The target was a dinitrogenase iron-molybdenum cofactor biosynthesis domain-containing protein from Bacteroidota. The site lay mostly on loops, where hydrophobic and aromatic side chains mixed with basic and acidic ones.

Target sequence: MKRAISALNCQIDEIIAPLFYKCRMFCIHDSELGRANYYENPYFKKSEGYEEDLVDWIVTHGVEEAYSMRFRPKVRALLEAANIKVVELPDQDRSVEEVIESFES

Starting 87-residue minibinder: MDEKEFEKLIRKFEELMEEDPDDEDIIDKLDASAVDSLVEILKRKYELLGSLSREERRRLRRQFGYLKYFLQYIEEFREARRRKRKQ

Predicted complex (target, then binder):
């Protein structure tokens, strides 16, 4: 199972990024391989029309679950329409590593 | 400036993003001087409290993480404006 986590940078001990769509990077964790890979968000600098492209990009990576503190309503709707589970983690001071650790429990 | 004032600034930023995430003038609607002052106050507070408990250090890391996110967003908009002026 692949899970995408909004990220500020490639440091696993950094907090997750507050917004799923306006984040510099995504951490995609593959639980079958026990690996996490970081990807630059190609739509970070886009000002318009990026939501569908972002979700298509997420789908292309085989993501089944999406993690962040907040999701825009349109982004959430597009993710859910693509059968991606949306998991909100508001106001928690969790790092990317701590979110990944929660997958194994 | 304390944690509540910092969170108010971040919440204002989030409100502006929710209202119109494509608004290129969001950074003009925030007080950049207040942001810089917040960063300096938090850095000094963190340095003076070097014997903080694990839980307190975790909290300050979260605030610095939020600030990094905020500055990444503002810097990208300032860079885009700079490119438009040079065209």
């Amino acid at each position: 199972m692949k899970r995408a986590i909004s990220a500020l940078n490639c440091q696993i001990d950094e907090i997750i990024a507050p917004l799923f769509y306006k984040c510099r990077m995504f951490c995609i964790h593959d639980s079958e391989l026990g690996r996490a890979n970081y990807y630059e968000n190609p739509y970070f600098k886009k000002s318009e029309g990026y939501e569908e492209d972002l979700v298509d990009w997420i789908v292309t990576h085989g993501v089944e679950e999406a993690y962040s503190m907040r999701f825009r309503p349109k982004v959430r709707a597009l993710l859910e329409a693509a059968n991606i589970k949306v998991v909100e983690l508001p106001d928690q001071d969790r790092s990317v590593e701590e979110v990944i650790e929660s997958f194994e429990s | 400036m304390d944690e509540k004032e910092f969170e108010k600034l971040i919440r204002k930023f989030e409100e502006l993003m929710e209202e119109d995430p494509d608004d290129e003038d969001i950074i003009d609607k925030l007080d950049a001087s207040a942001v810089d002052s917040l960063v300096e106050i938090l850095k000094r507070k963190y340095e003076l409290l070097g014997s903080l408990s694990r839980e307190e250090r975790r909290r300050l890391r979260r605030q610095f993480g939020y600030l990094k996110y905020f500055l990444q967003y503002i810097e990208e908009f300032r860079e885009a404006r700079r490119r438009k002026r040079k065209q």

All structures were computed, and every binding outcome was a prediction drawn from them rather than a measurement. The starting design could not be placed reliably on the target. Each trial edited the best binder so far, called the parent sequence, and was compared with it.

The first trial, Glu18→Gln/Tyr69→Arg, made the design less likely to bind, by the model. These edits removed a negative charge from helix 1 and replaced an aromatic ring in helix 4 with a positive side chain. Neither version docked convincingly, so contacts could not explain the result, and the edits were dropped.

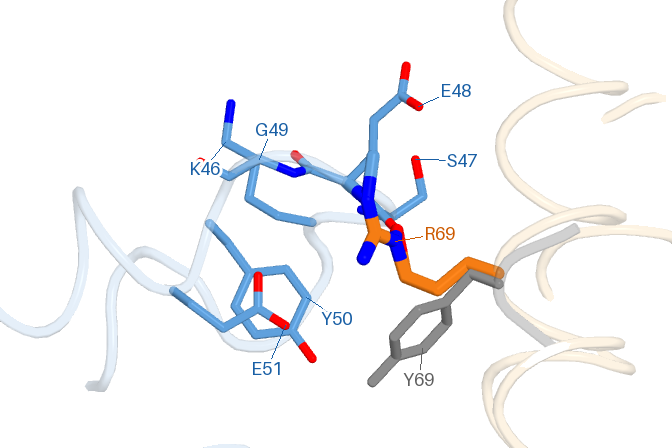
Tyr69→Arg near target Lys46 to Glu51, with the old binder superposed on the new pose, the old side chain gray, the new one orange and target residues blue. Throughout, dashed lines are the polar contacts of just the one model drawn; the text goes by what most predictions agree on, which may be fewer bonds.

With Glu14→Asn/Asp25→Glu, the model judged binding more likely. A defined pose emerged, in which Asn14 in helix 1 grazed target Arg70 and Asp91, while Glu25 in helix 2 made no lasting contact. Such sparse contacts hardly accounted for the gain. Both edits entered the parent sequence.

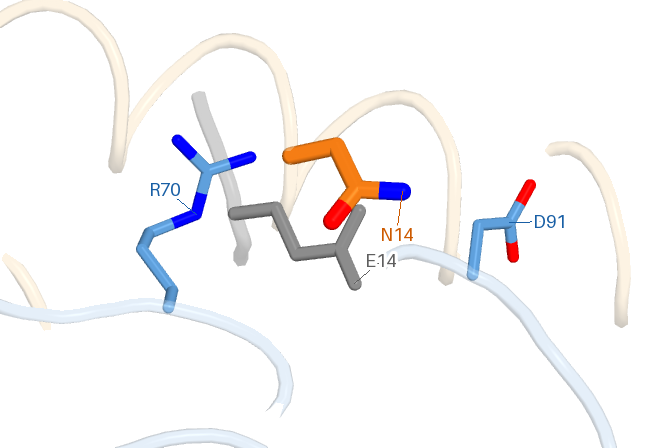
Glu14→Asn beside target Arg70 and Asp91, with the old binder superposed on the new pose.

Phe13→Leu/Leu52→Met/Tyr66→Ala/Glu76→Val left the design far less likely to bind, by the model, and was rejected. Phe13 had rested against target Pro18 and Leu19, Tyr66 against target Ile15, Pro18 and Met69, and Glu76 against target Phe44 and Lys45; the loop residue Leu52 had no stable contact. Afterwards the pose became uncertain. Removing two rings from one hydrophobic patch may have been costly, but no edit was isolated.

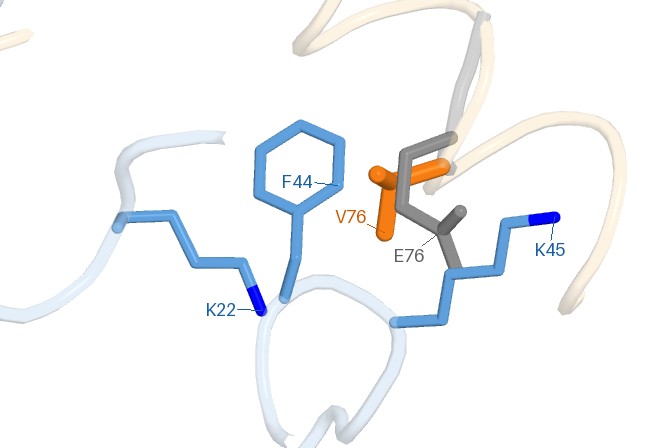
Glu76→Val with target Lys22, Phe44 and Lys45.

Binding became more likely in the model after Glu24→Asn/Tyr73→Val, and the pair was kept. Position 24 stayed clear of the target. In helix 4, Tyr73 had leaned on target Lys22, which valine only brushed. Binder Phe77 now met that lysine, and binder Asp23 gained a hydrogen bond to target Tyr21 and a salt bridge to target Arg72. The smaller side chain may have let these neighbors settle closer.

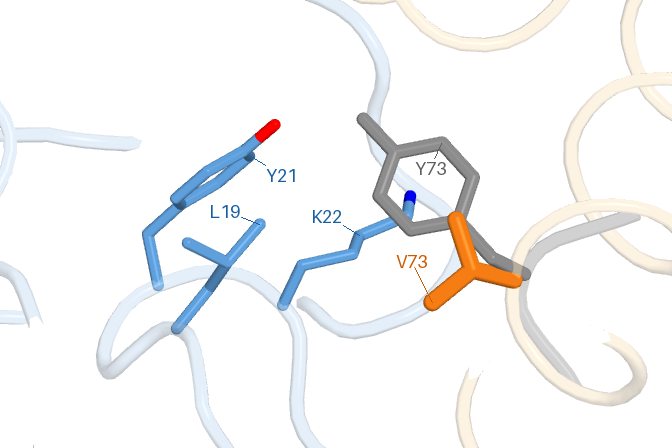
Tyr73→Val with target Leu19, Tyr21 and Lys22.

Glu18→Met/Asp20→Gly was about as likely to bind as the parent sequence, by the model, and was not retained. Glu18 had only skimmed target Arg70, whereas methionine lay against target Leu19, Arg70 and Phe71. In the adjoining binder loop, glycine gave up Asp20's salt bridge to target Arg72 and its contact with target Pro73. Binder Met17 gained contacts with target Tyr21, Lys22 and Arg72, while binder Phe13 left target Pro18 and Leu19. Gains and losses may have canceled.

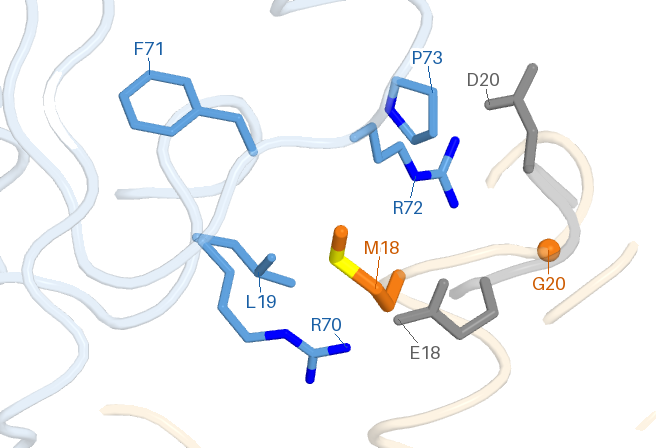
Glu18→Met/Asp20→Gly with target Leu19 and Arg70 to Pro73, the old binder superposed on the new pose.

The trial of Ile10→Phe/Phe77→Leu gave a design the model found less likely to bind. Ile10 in helix 1 had been marginally in touch with target Asp91, and Phe77 had covered target Lys22; neither replacement held a contact. An aromatic face can shelter the aliphatic stem of a lysine, and leucine may have lacked the reach. The parent sequence stood.

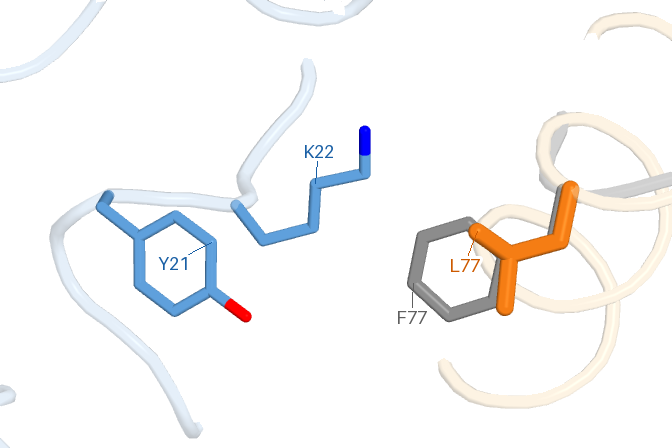
Phe77→Leu with target Tyr21 and Lys22.

Glu15→Asp/Asp20→Gly/Tyr66→Glu/Leu67→Ile was more likely to bind, by the model, and all four edits were carried forward. Positions 15 and 67 had no persistent contacts before or after. Glu66 kept only a light touch on target Ile15, abandoning the tyrosine's hydrophobic patch, and Gly20 again forfeited the salt bridge. Binder Phe13 again disengaged, while binder Met17 moved from target Arg70 onto target Tyr21 and Lys22 and formed a backbone hydrogen bond to target Arg72. Both glycine variants showed this shift, suggesting that a flexible loop helped reseat helix 1, although the shift alone had not sufficed earlier.

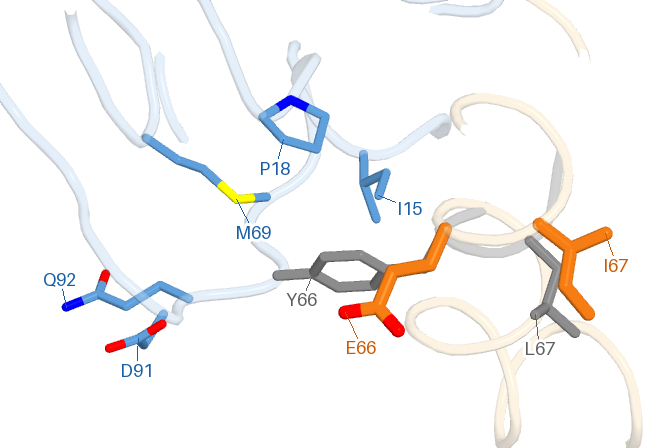
Tyr66→Glu/Leu67→Ile with target Ile15, Pro18, Met69, Asp91 and Gln92.

After Met17→Phe/Glu76→Leu, the model rated binding much less likely, and the pair was discarded. Phe17 retained the contact with target Leu19 and the backbone bond to target Arg72, but lost target Tyr21 and Lys22. Leu76 met target Phe44 and Lys45 just as glutamate had. Binder Asp23 lost its salt bridge to target Arg72, and binder Phe77 left target Lys22. A rigid ring at position 17 plausibly fitted worse than flexible methionine, though the leucine could have contributed.

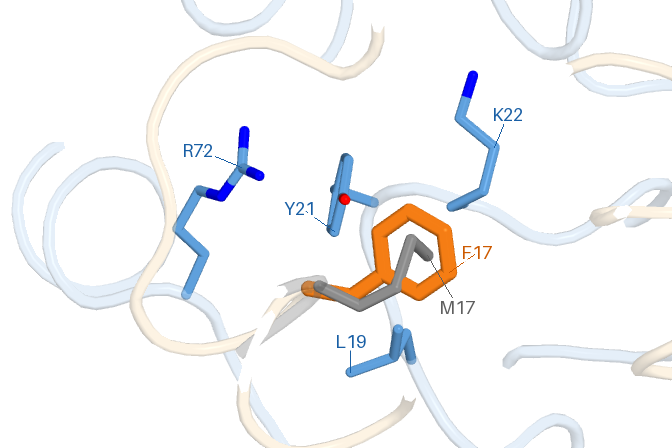
Met17→Phe with target Leu19, Tyr21, Lys22 and Arg72.

Asn14→Met/Arg62→Gly yielded a design more likely to bind in the model, which became the parent sequence. Asparagine had scarcely reached target Arg70, whereas methionine spread across target Pro18, Leu19 and Arg70, covering the nonpolar surface vacated by Phe13. Binder Asp15 also formed a salt bridge to target Arg70. In helix 4, Gly62 traded the arginine's contact with target Asp93 for faint ones with target Ile15, Gln92 and Asp93. The added hydrophobic contact seemed the likelier source of the gain.

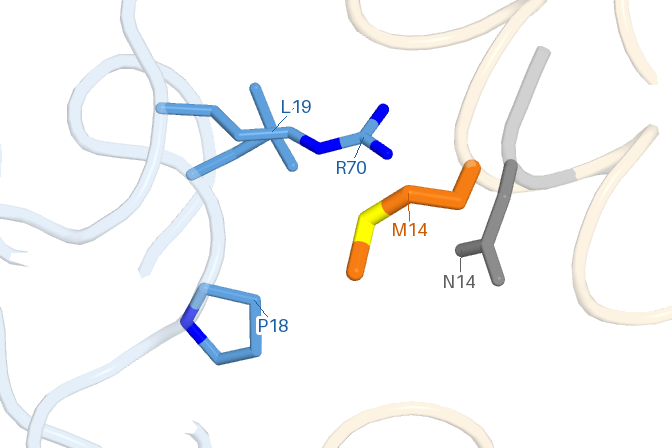
Asn14→Met with target Pro18, Leu19 and Arg70.

Arg61→Lys/Tyr69→Phe left the modeled likelihood of binding essentially unchanged and was set aside. Lys61 reproduced the arginine's contact with target Ile15, hydrogen bond to the target Asp93 backbone and salt bridge to target Glu98. Phe69 stayed against target Leu8 and Pro18 and exchanged target Ala17 for Leu19, but lost the hydrogen bond to the target Lys22 backbone. The tyrosine hydroxyl therefore appeared dispensable here.

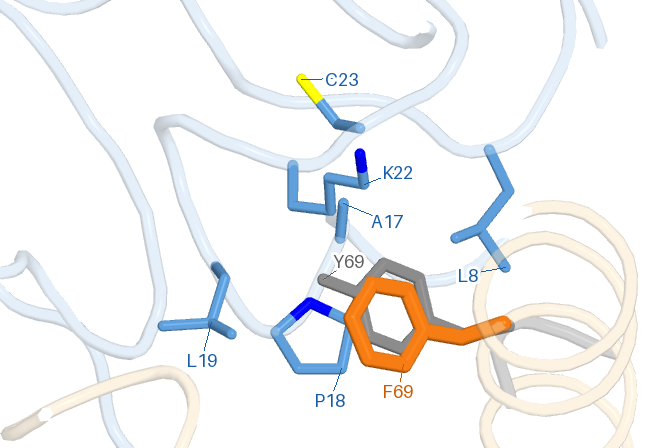
Tyr69→Phe with target Leu8, Ala17, Pro18, Leu19, Lys22 and Cys23.

Glu76→Val, now tried alone, made binding more likely, by the model, and was adopted. Valine kept the contacts with target Phe44 and Lys45, and binder Asp23 gained one with target Tyr50. A compact nonpolar group probably suited the phenylalanine ring better than a carboxylate did. Valine had also featured in the earlier four-edit trial that lost its pose, showing how companion edits or a different parent sequence can obscure a useful change.

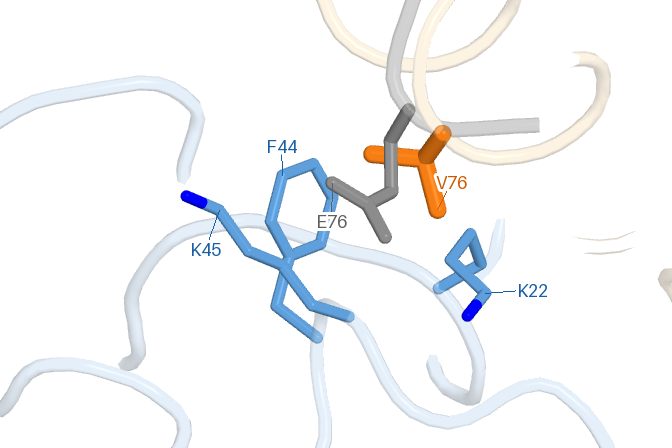
Glu76→Val with target Lys22, Phe44 and Lys45.

The model found Gly20→Tyr/Pro21→Trp far less likely to bind. The backbone hydrogen bond to target Arg72 passed from position 21 to position 20, and tryptophan reached target Glu51, Arg72 and Lys74. However, binder Asp23 lost its hydrogen bond to target Tyr21 and its packing against target Tyr50, and binder Met17 no longer nestled against target Tyr21. Two bulky rings probably distorted a loop shaped by glycine and proline. Neither edit was kept.

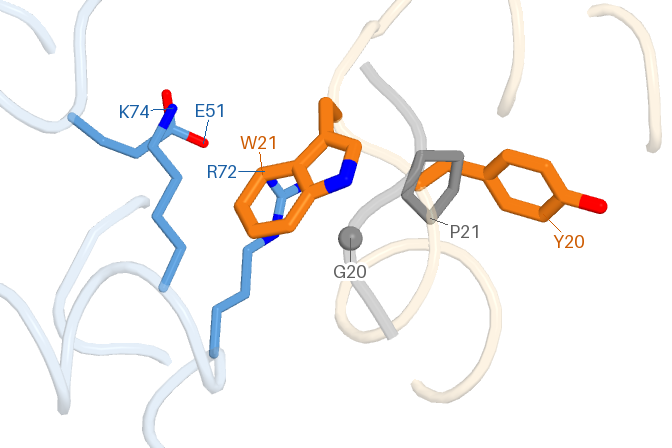
Gly20→Tyr/Pro21→Trp with target Glu51, Arg72 and Lys74.

Glu18→Val/Ile26→Pro/Phe77→Leu/Ala80→Ile was less likely to bind than the parent sequence, by the model, and went no further. Glu18 had by now acquired a salt bridge to target Arg70, which valine replaced with nonpolar contact to target Leu19 and Arg70. Pro26, a poor helix former, lost slight contacts with target Tyr21 and Arg72. Leu77 again covered target Lys22 poorly, while Ile80 met target Ser47 as alanine had. Binder Met14 also slipped off target Pro18 and Arg70, leaving several possible causes.

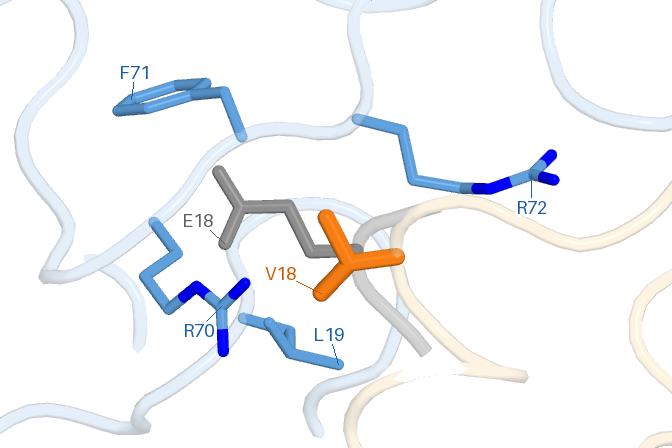
Glu18→Val with target Leu19, Arg70, Phe71 and Arg72.

With Asp22→Glu/Asp23→Phe, binding was less likely in the model, so the parent sequence remained. At the start of helix 2, Asp23 had hydrogen-bonded to target Tyr21 and Tyr50 and formed salt bridges with target Lys22 and Arg72. Phenylalanine lay against target Lys22, Ser47 and Tyr50 and kept a backbone bond to Ser47, but could not replace that polar network. Glu22 gained a hydrogen bond to the target Gly49 backbone, yet brought its negative charge near target Glu51 as well as Glu48. Both edits may have worsened the charge match.

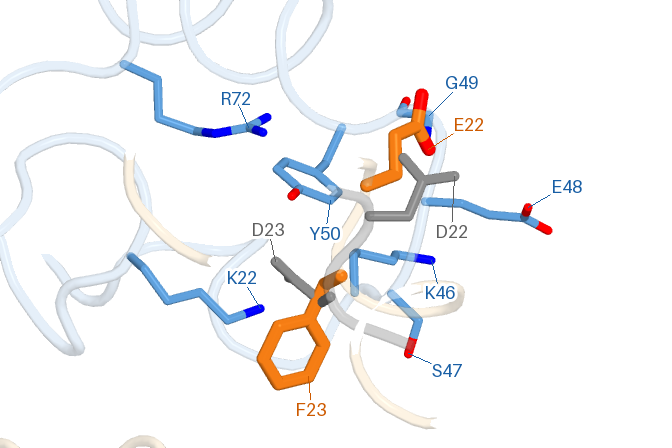
Asp22→Glu/Asp23→Phe with target Lys22, Lys46 to Tyr50 and Arg72.

Asp2→Ser/Tyr69→Trp was less likely to bind, according to the model, and was dropped. Position 2 stayed off the interface. Trp69 preserved the hydrogen bond to the target Lys22 backbone and exchanged target Ala17 for Leu19. Meanwhile binder Met14 lost target Pro18 and Arg70, and binder Asp15 lost its salt bridge. Since phenylalanine had been tolerated, the larger ring may have displaced helix 1.

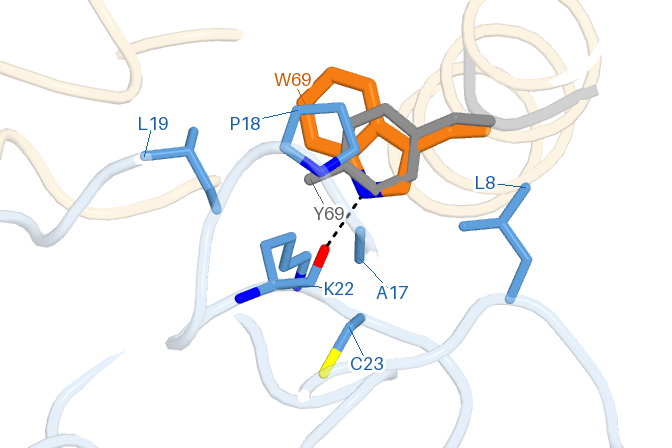
Tyr69→Trp with target Leu8, Ala17, Pro18, Leu19, Lys22 and Cys23.

Glu18→Lys/Ile26→Met/Tyr69→Gln/Lys84→Leu produced a design far less likely to bind, by the model, and was rejected. Lys18 put a positive charge against target Arg70 in place of a salt bridge, and Leu84 removed the salt bridge to target Glu48. Met26 remained peripheral. Gln69 kept the tyrosine's partners and added a hydrogen bond to the target Leu19 backbone, but offered no ring to this hydrophobic patch. Binder Asp23 also lost its bonds to target Tyr21 and Arg72. Lost charge pairing was a plausible cause, though not an isolated one.

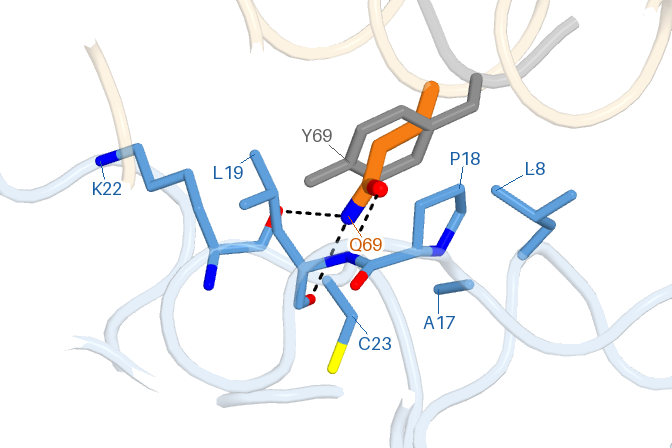
Tyr69→Gln with target Leu8, Ala17, Pro18, Leu19, Lys22 and Cys23.

The best design overall was the parent sequence established by the single Glu76→Val edit. By the model, it was far more likely to bind than the starting design, and its interface was confidently predicted.

Final sequence: MDEKEFEKLIRKFMDLMEEGPDDNEIIDKLDASAVDSLVEILKRKYELLGSLSREERRRLRGQFGEIKYFLQVIEVFREARRRKRKQ

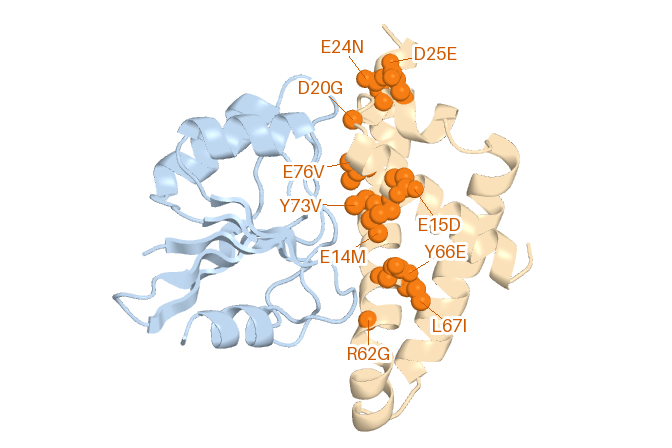
The whole final complex, with the target pale blue, the binder pale orange and side chains differing from the start as orange spheres.

Taken together, the predictions favored nonpolar cover for the target's hydrophobic surfaces, although most positions were tested only in combination. Flexible methionines at binder positions 14 and 17 covered target Pro18, Leu19, Tyr21 and Lys22. Position 69 suited tyrosine or phenylalanine against target Leu8 and Pro18. Compact valines at 73 and 76 met target Phe44, and aromatic Phe77 lay over target Lys22.

The predictions also favored complementary charges: binder Asp15 and Glu18 at target Arg70, and binder Asp23 amid target Tyr21, Lys22, Tyr50 and Arg72. In helix 4, Lys68 paired with target Glu14, Lys84 with target Glu48, and either arginine or lysine at 61 with target Glu98. Designs were predicted to fare worse when they carried bulky rings at 17, 20, 21 or 23, tryptophan or glutamine at 69, leucine at 77, or a positive charge at 18 facing target Arg70.